The target is a DUF2785 domain-containing protein from Psychrobacillus.

Target sequence: MQLKTILREWQNEKGDLDNLEEVIKEMLINIGSVDEELRDSLIYSTFYQLIENNKLSNSLMVKILDVCLSEEYLFKGIGEQDTDTVFTRSFSSLVIALIVEKDKTKEFLDKQQLEEVYKKTTTYLQSEKDVRGYVEGKGWAHSIAHGADLFESIISHPSNDILHAEEWLNVIKACIWRDTVLQDDEDERLIFAVEAMIEKGLPEEMLVEWVHNFESLLEAKLKEQNRIVFYKYRSNVMNFLKSLYFRLTYLDQNIHTQHQIKKTLKNLHEAMYKRE

Starting minibinder: VEPFPNVNFRVMTASQFFHFLKQLRREFERLGHDGEEGERELRRLVREAYRMWQQAQREAEEEEE

In silico complex, binder last:
């Protein structure tokens, strides 16, 4: 019986998953399918429902996690651009996020497993080069947005300590400090991770300084005398800071960071448009 | 806890929907709904949101064809 038929029938309550482990295996094999219905509406949706409704044993969730963290999943074809391997990476990161979220309440992952998730997630986000959102005929890849969702889950997990905050901000920087422009709300998704840091006790002066440092980073990038590349970096930074400013105003939080963002955005504008 | 009268599920990607559910859980906990009854109500809301999101995705695909 075809996997699509099995999953459609299960979701419509017309069948059972009599061979659950074999169905999970087939879902993992097809996690990066270019068929949007299979990848998203059926496979991801079924993972979500099984995990949310406690239908998977702890040992099976650990097996799924280990597969999704592997070189053939989260890192499949890492560094490639405009290829179909992005779907495997992106949807593996979503399944990892589901398991990390469940662990907040069921506490079935040990310290070494949580450390591995943390390290592989941060490495992945610093390595991903395919930033496409929607891919015509294949649906949403959205790798940076899905990776940001996973990162937020990791930051908010009780096992992770605010003492890593500098490293976490460096990961956010790596997601936006690139020569390809983020066009599909990835900045808004990354900001949920920043909000998780704030809720965990991120010192405001650290965020203020992090924002301010983009002025010197962009000044140095401009001196490299490749204006096409410079505008890509600038676009990502300006968009992220604008989005961050308004998110902080919505939360009525971090007033000194709000002031620094306005100052930094003004300085970045005047570096290009101020008359001498 | 209110139903979802103003949520536009149609425009949500899978991960936007996942984030919506995370925020729903966090809001529920912040309001002090932490007993067996609170967990039952949260599960009901999550299942309803999920059905609505799935239906919106199917309708969007049908309109594009």
């Amino acid at each position: 019986m075809q996997l699509k038929t099995i999953l459609r029938e299960w979701q419509n309550e017309k069948g059972d998953l009599d061979n659950l482990e074999e169905v999970i295996k087939e879902m993992l094999i097809n996690i990066g399918s270019v068929d949007e219905e299979l990848r998203d509406s059926l496979i991801y949706s079924t993972f979500y429902q099984l995990i949310e409704n406690n239908k998977l044993s702890n040992s099976l969730m650990v097996k799924i996690l280990d597969v999704c963290l592997s070189e053939e999943y989260l890192f499949k074809g890492i560094g490639e651009q405009d290829t179909d391997t992005v779907f495997t990476r992106s949807f593996s990161s979503l399944v990892i996020a589901l398991i990390v979220e469940k662990d907040k309440t069921k506490e079935f992952l040990d310290k070494q497993q949580l450390e591995e998730v943390y390290k592989k997630t941060t490495t992945y986000l610093q390595s991903e080069k395919d930033v496409r959102g929607y891919v015509e005929g294949k649906g949403w890849a959205h790798s940076i947005a899905h990776g940001a969702d996973l990162f937020e889950s990791i930051i908010s997990h009780p096992s992770n300590d605010i003492l890593h905050a500098e490293e976490w901000l460096n990961v956010i920087k790596a997601c936006i400090w690139r020569d390809t422009v983020l066009q599909d709300d990835e900045d808004e998704r990354l900001i949920f991770a920043v909000e998780a840091m704030i809720e965990k006790g991120l010192p405001e002066e650290m965020l203020v300084e992090w924002v301010h440092n983009f002025e010197s980073l962009l000044e140095a990038k401009l001196k490299e005398q490749n204006r096409i590349v410079f505008y890509k970096y600038r676009s990502n930074v300006m968009n992220f800071l604008k989005s961050l400013y308004f998110r902080l105003t919505y939360l009525d939080q971090n007033i000194h960071t709000q002031h620094q963002i306005k100052k930094t955005l003004k300085n970045l504008h005047e570096a290009m448009y101020k008359r001498e | 806890v209110e139903p979802f009268p103003n949520v536009n599920f149609r425009v949500m990607t899978a991960s936007q929907f996942f984030h919506f559910l995370k925020q729903l859980r966090r809001e529920f906990e912040r309001l002090g709904h932490d007993g067996e009854e609170g967990e039952r109500e949260l599960r009901r809301l999550v299942r309803e949101a999920y059905r609505m999101w799935q239906q919106a995705q199917r309708e969007a695909e049908e309109e594009e064809e």

All structures and effects on binding here are computed predictions, not measurements.

## Design 1

Q: V46, in the binder's second helix, rests against target E52. Does V46->L bind more tightly or more loosely than the reference, our best design so far and for now the starting sequence?

A: Neither; it is predicted to bind about as well. Leucine only grazes target Y48 and E52, so its extra bulk seems to add little. V46 stays.

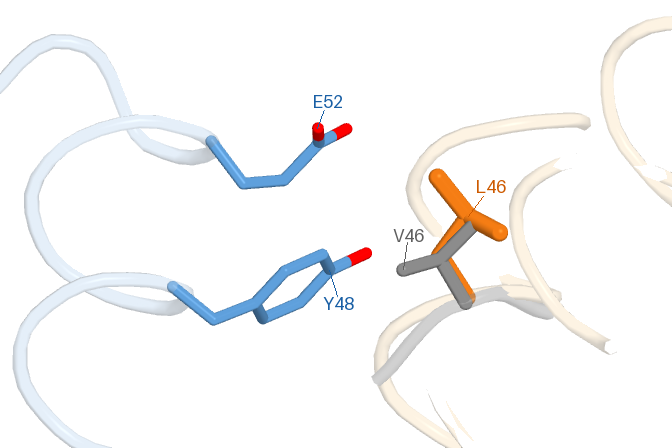
V46->L near target Y48 and E52, with the old side chain gray, the new one orange and target residues blue. The close-ups each come from a single predicted structure, whose polar contacts are dashed; the text follows the consensus of the predictions, so the two can differ.

## Design 2

Q: Binder T13, in the loop before the first helix, lies against target W140. How should T13->P rank against the reference?

A: Above it in predicted binding, so it becomes the reference. Proline still meets W140, but the binder shifts: its A14 and S15 now hydrogen-bond to target D40, giving up contacts with target Y44, H146 and D149. Proline's rigidity may favor this placement of the helix.

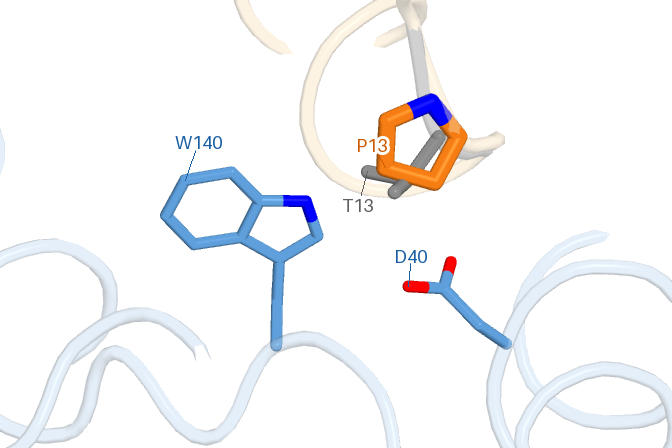
T13->P with target D40 and W140, the old binder overlaid on the new pose.

## Design 3

Q: L21, in the binder's first helix, just brushes target Y48. In the model, does L21->Y tighten or loosen the complex?

A: It loosens the modelled complex, and L21 stays. Tyrosine packs more fully against Y48, but binder K22 loses its hydrogen bond to the backbone of target D149. The larger ring may nudge the helix out of place.

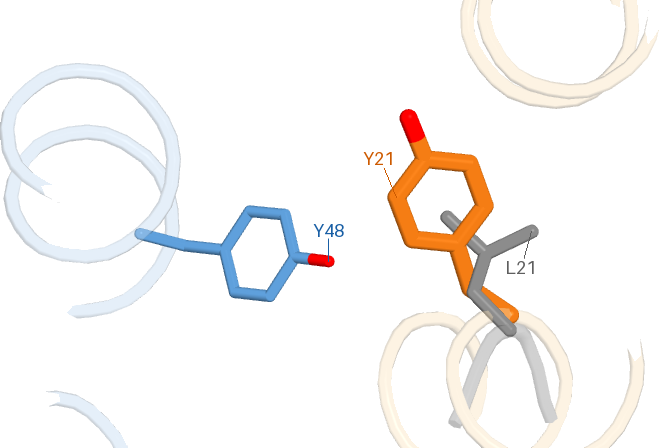
L21->Y beside target Y48.

## Design 4

Q: R26, in the binder's first helix, forms a salt bridge with target E152. Is R26->P worth making?

A: Probably not; binding is predicted to fall. Proline makes no lasting target contact, and binder K22 loses its bond to the target D149 backbone. Both the missing charge and proline's tendency to break helices could contribute. R26 is kept.

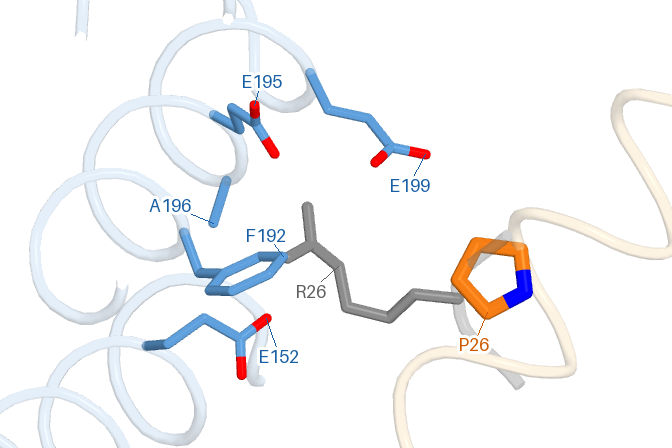
R26->P with target E152, F192, E195, A196 and E199.

## Design 5

Q: In the binder's first helix, F18 sits against target Y44, S45 and Y48, while R25 skims target E52. Which way do F18->H and R25->Q together shift affinity?

A: Neither way; predicted affinity is about unchanged. Histidine keeps the same neighbors, while glutamine has no steady partner. Elsewhere, a salt bridge forms between binder R30 and target E199, and one breaks between binder K22 and target E101. Gains and losses may cancel, and neither change is kept.

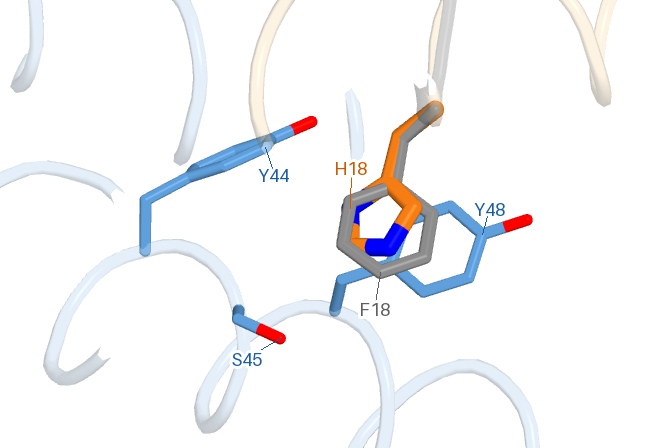
F18->H with target Y44, S45 and Y48.

## Design 6

Q: Q23, in the binder's first helix, leans on target F192. Does the Q23->R design bind more tightly or more loosely than the reference?

A: More tightly, by prediction, and the change is carried forward. Arginine keeps the F192 contact and adds a salt bridge to target E152. Its hydrocarbon stem and positive tip probably suit this pairing of an aromatic ring and an acid.

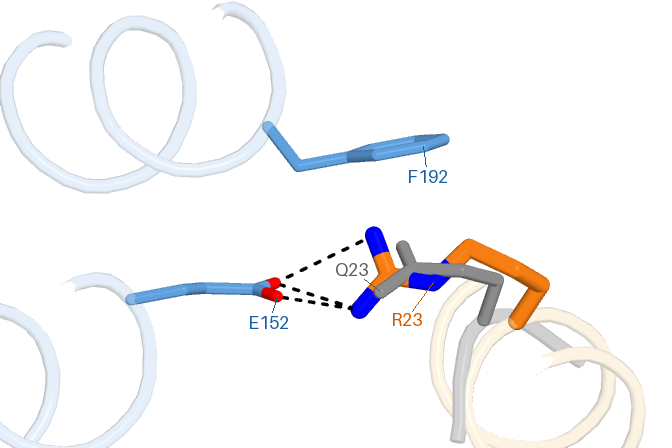
Q23->R with target E152 and F192.

## Design 7

Q: Y50, in the binder's second helix, hydrogen-bonds to target Q49. Where should Y50->M rank?

A: Level with the reference in predicted binding. Methionine makes no persistent target contact, while binder A14 gains one with target S45. The hydrogen bond appears dispensable, though Y50 stays.

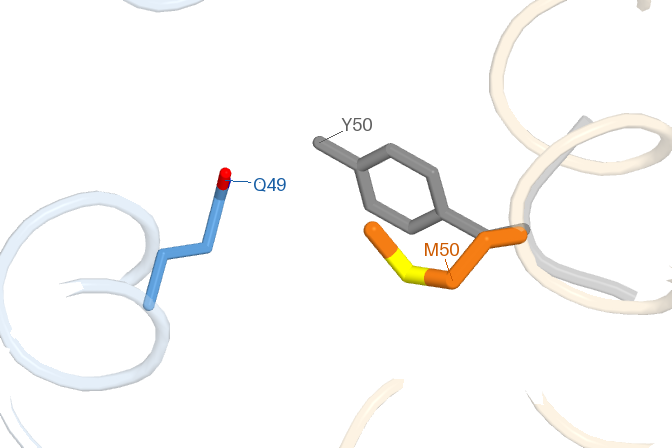
Y50->M near target Q49.

## Design 8

Q: Binder R23 pairs with target E152 and rests on target F192. Does R23->I tighten or loosen the modelled complex?

A: It loosens the modelled complex greatly, so R23 stays. Isoleucine touches F192 but cannot form the salt bridge, which is the likely cause. Other contacts also rearrange, with binder P13 moving from target W140 to D40.

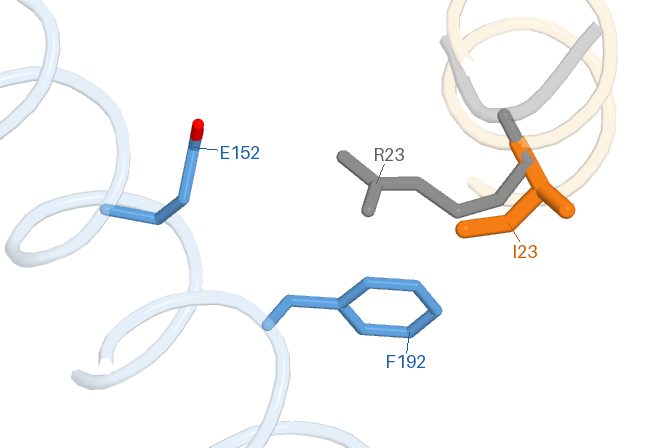
R23->I with target E152 and F192.

## Design 9

Q: R23->Y puts an aromatic ring where the binder's arginine meets target E152 and F192. Is it worth making?

A: Probably not; binding is predicted to fall sharply. Tyrosine lies against F192, but the salt bridge is gone, as is binder K22's bond to the target D149 backbone. A ring and hydroxyl apparently cannot replace the charge. The reference stands.

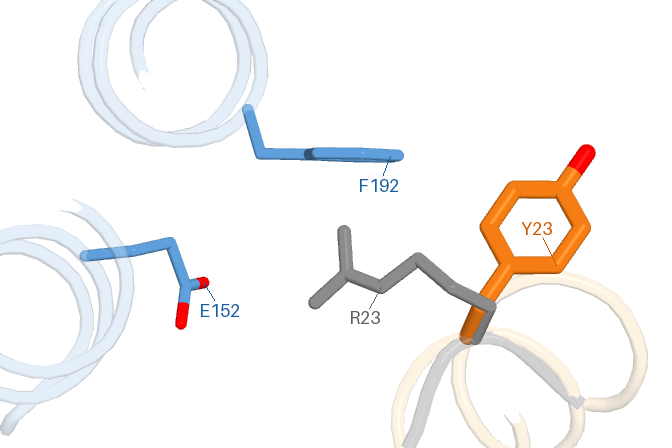
R23->Y with target E152 and F192.

## Design 10

Q: R23->M offers a flexible, neutral chain in place of the binder arginine touching target E152 and F192. In which direction does affinity move?

A: Downward; predicted affinity drops steeply, and R23 is retained. Methionine preserves only the F192 packing, suggesting that length and flexibility are insufficient without a positive tip.

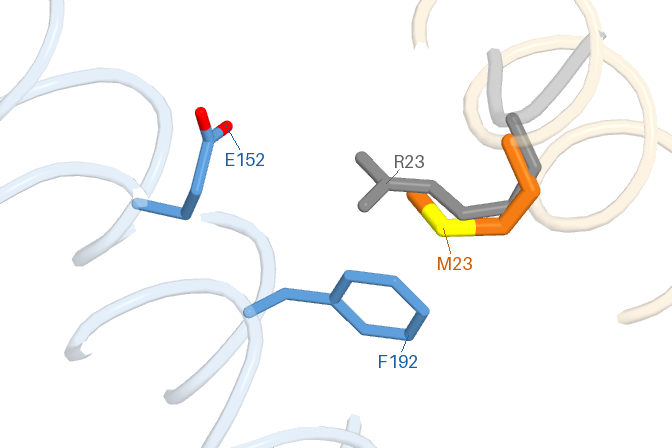
R23->M with target E152 and F192.

## Design 11

Q: H19, in the binder's first helix, hydrogen-bonds to target D149 and R189 and nestles against R189 and F192. Does H19->L bind more tightly or more loosely?

A: Neither; it is expected to bind about as well. Leucine keeps only the packing against R189. Histidine's hydrogen bonds may barely repay the cost of taking polar groups out of water. H19 stays.

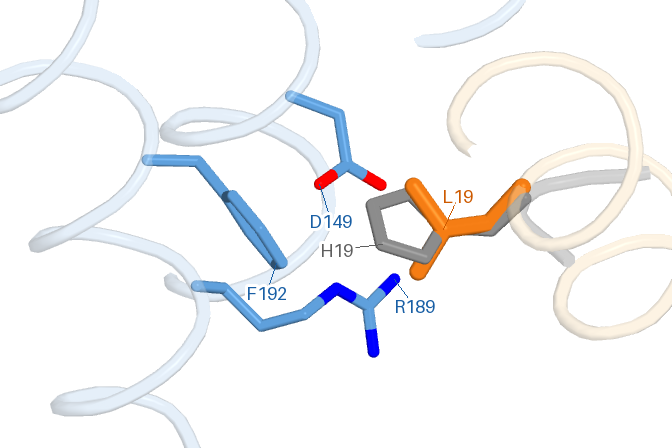
H19->L with target D149, R189 and F192.

## Design 12

Q: R43, in the binder's second helix, has no regular target partner. How should R43->Q rank against the reference?

A: Level with it, according to the prediction. Glutamine finds no partner either, which probably explains the indifference. The change is not kept.

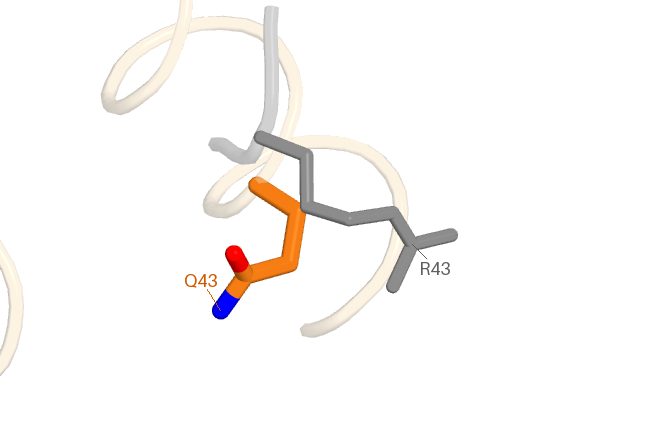
R43->Q, with no target residue near enough to draw.

## Design 13

Q: E61, late in the binder's second helix, makes no sustained target contact. Does E61->D tighten or loosen the complex?

A: Neither; modelled binding is about the same. Aspartate keeps the charge and likewise stays unengaged, so the target presumably sees little difference. E61 remains.

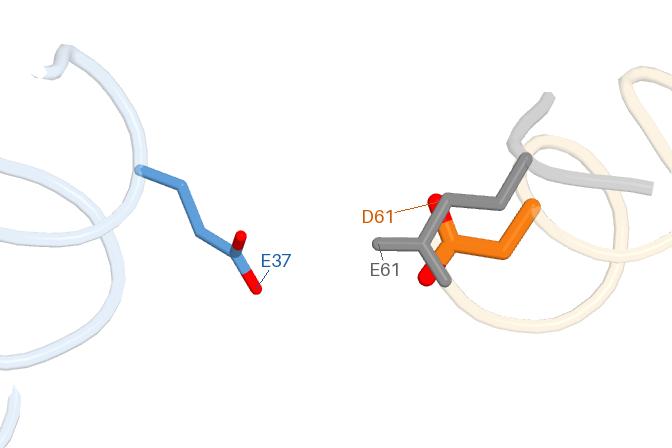
E61->D with target E37.

## Design 14

Q: Q54, in the binder's second helix, has no firm target contact in the reference. Is Q54->E worthwhile?

A: Not for binding; no change is expected, and Q54 stays. Glutamate does form a salt bridge with target K14, but an ion pair away from the main interface may contribute little in competition with water.

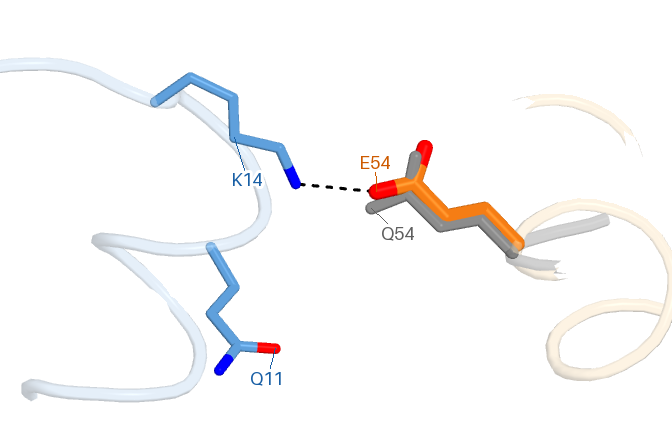
Q54->E with target Q11 and K14.

## Design 15

Q: R23->L places a branched hydrocarbon where the binder's arginine contacts target E152 and F192. Which way does affinity shift?

A: Downward, by a large predicted margin. Leucine retains the F192 packing, and the salt bridge is the only contact lost, which again points to the charge. R23 stays.

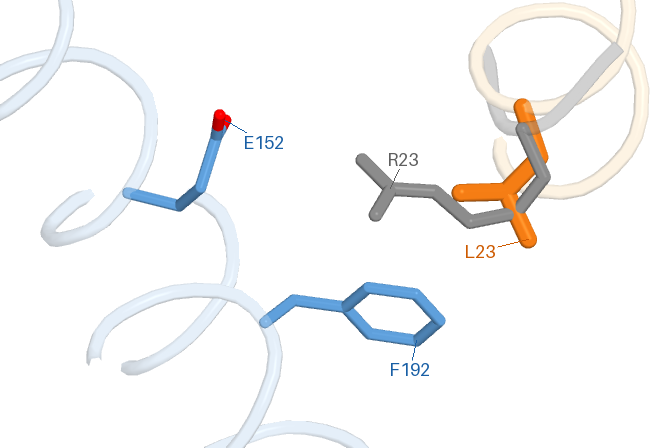
R23->L with target E152 and F192.

## Design 16

Q: Binder F18 lies against target Y44, S45 and Y48, while W53, in the binder's second helix, has no stable target contact. With F18->I and W53->Y together, is binding tighter or looser?

A: Tighter than the reference, by prediction, and both changes are kept. Isoleucine meets the same target residues, and Y53 remains unengaged. Binder A14 gains packing against target S41, while binder K22 loses its links to target D149, E152 and S153. These contacts do not readily explain the gain, and neither change can be credited alone.

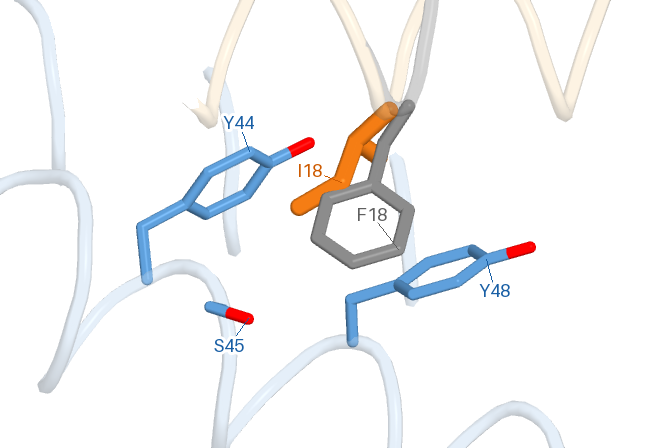
F18->I with target Y44, S45 and Y48.

## What the predictions favor

The best design carries T13->P, F18->I, Q23->R and W53->Y. It is predicted to bind far better than the start, with a confidently modelled interface.

Final sequence: VEPFPNVNFRVMPASQFIHFLKRLRREFERLGHDGEEGERELRRLVREAYRMYQQAQREAEEEEE

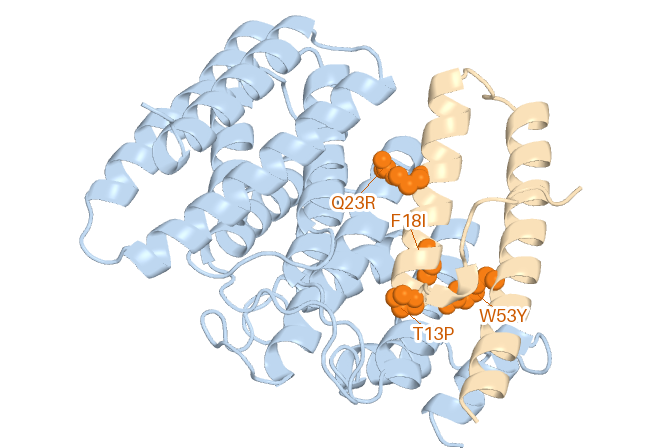
The final complex, with the target pale blue, the binder pale orange and side chains that differ from the start as orange spheres.

The predictions favor an interface carried by the binder's first helix and the loop entering it. At one end, they prefer proline at 13 against target W140, with binder A14 and S15 meeting target D40. Next comes packing on the target's Y44 and Y48 patch: position 18 accepts several side chains, with isoleucine doing best when accompanied by binder Y53, and position 21 prefers leucine to bulkier tyrosine.

Farther along, the predictions favor positive charge. Binder R23 spans target E152 and F192, R25 pairs with target E52, and R26 with target E101 and E152. Arginine at 23 is the clearest preference, whereas R25 appears replaceable. The changes to avoid are hydrophobic or aromatic replacements at 23, proline at 26 and tyrosine at 21. The single changes tried at binder positions 19, 43, 46, 50, 54 and 61 leave predicted binding about where it was.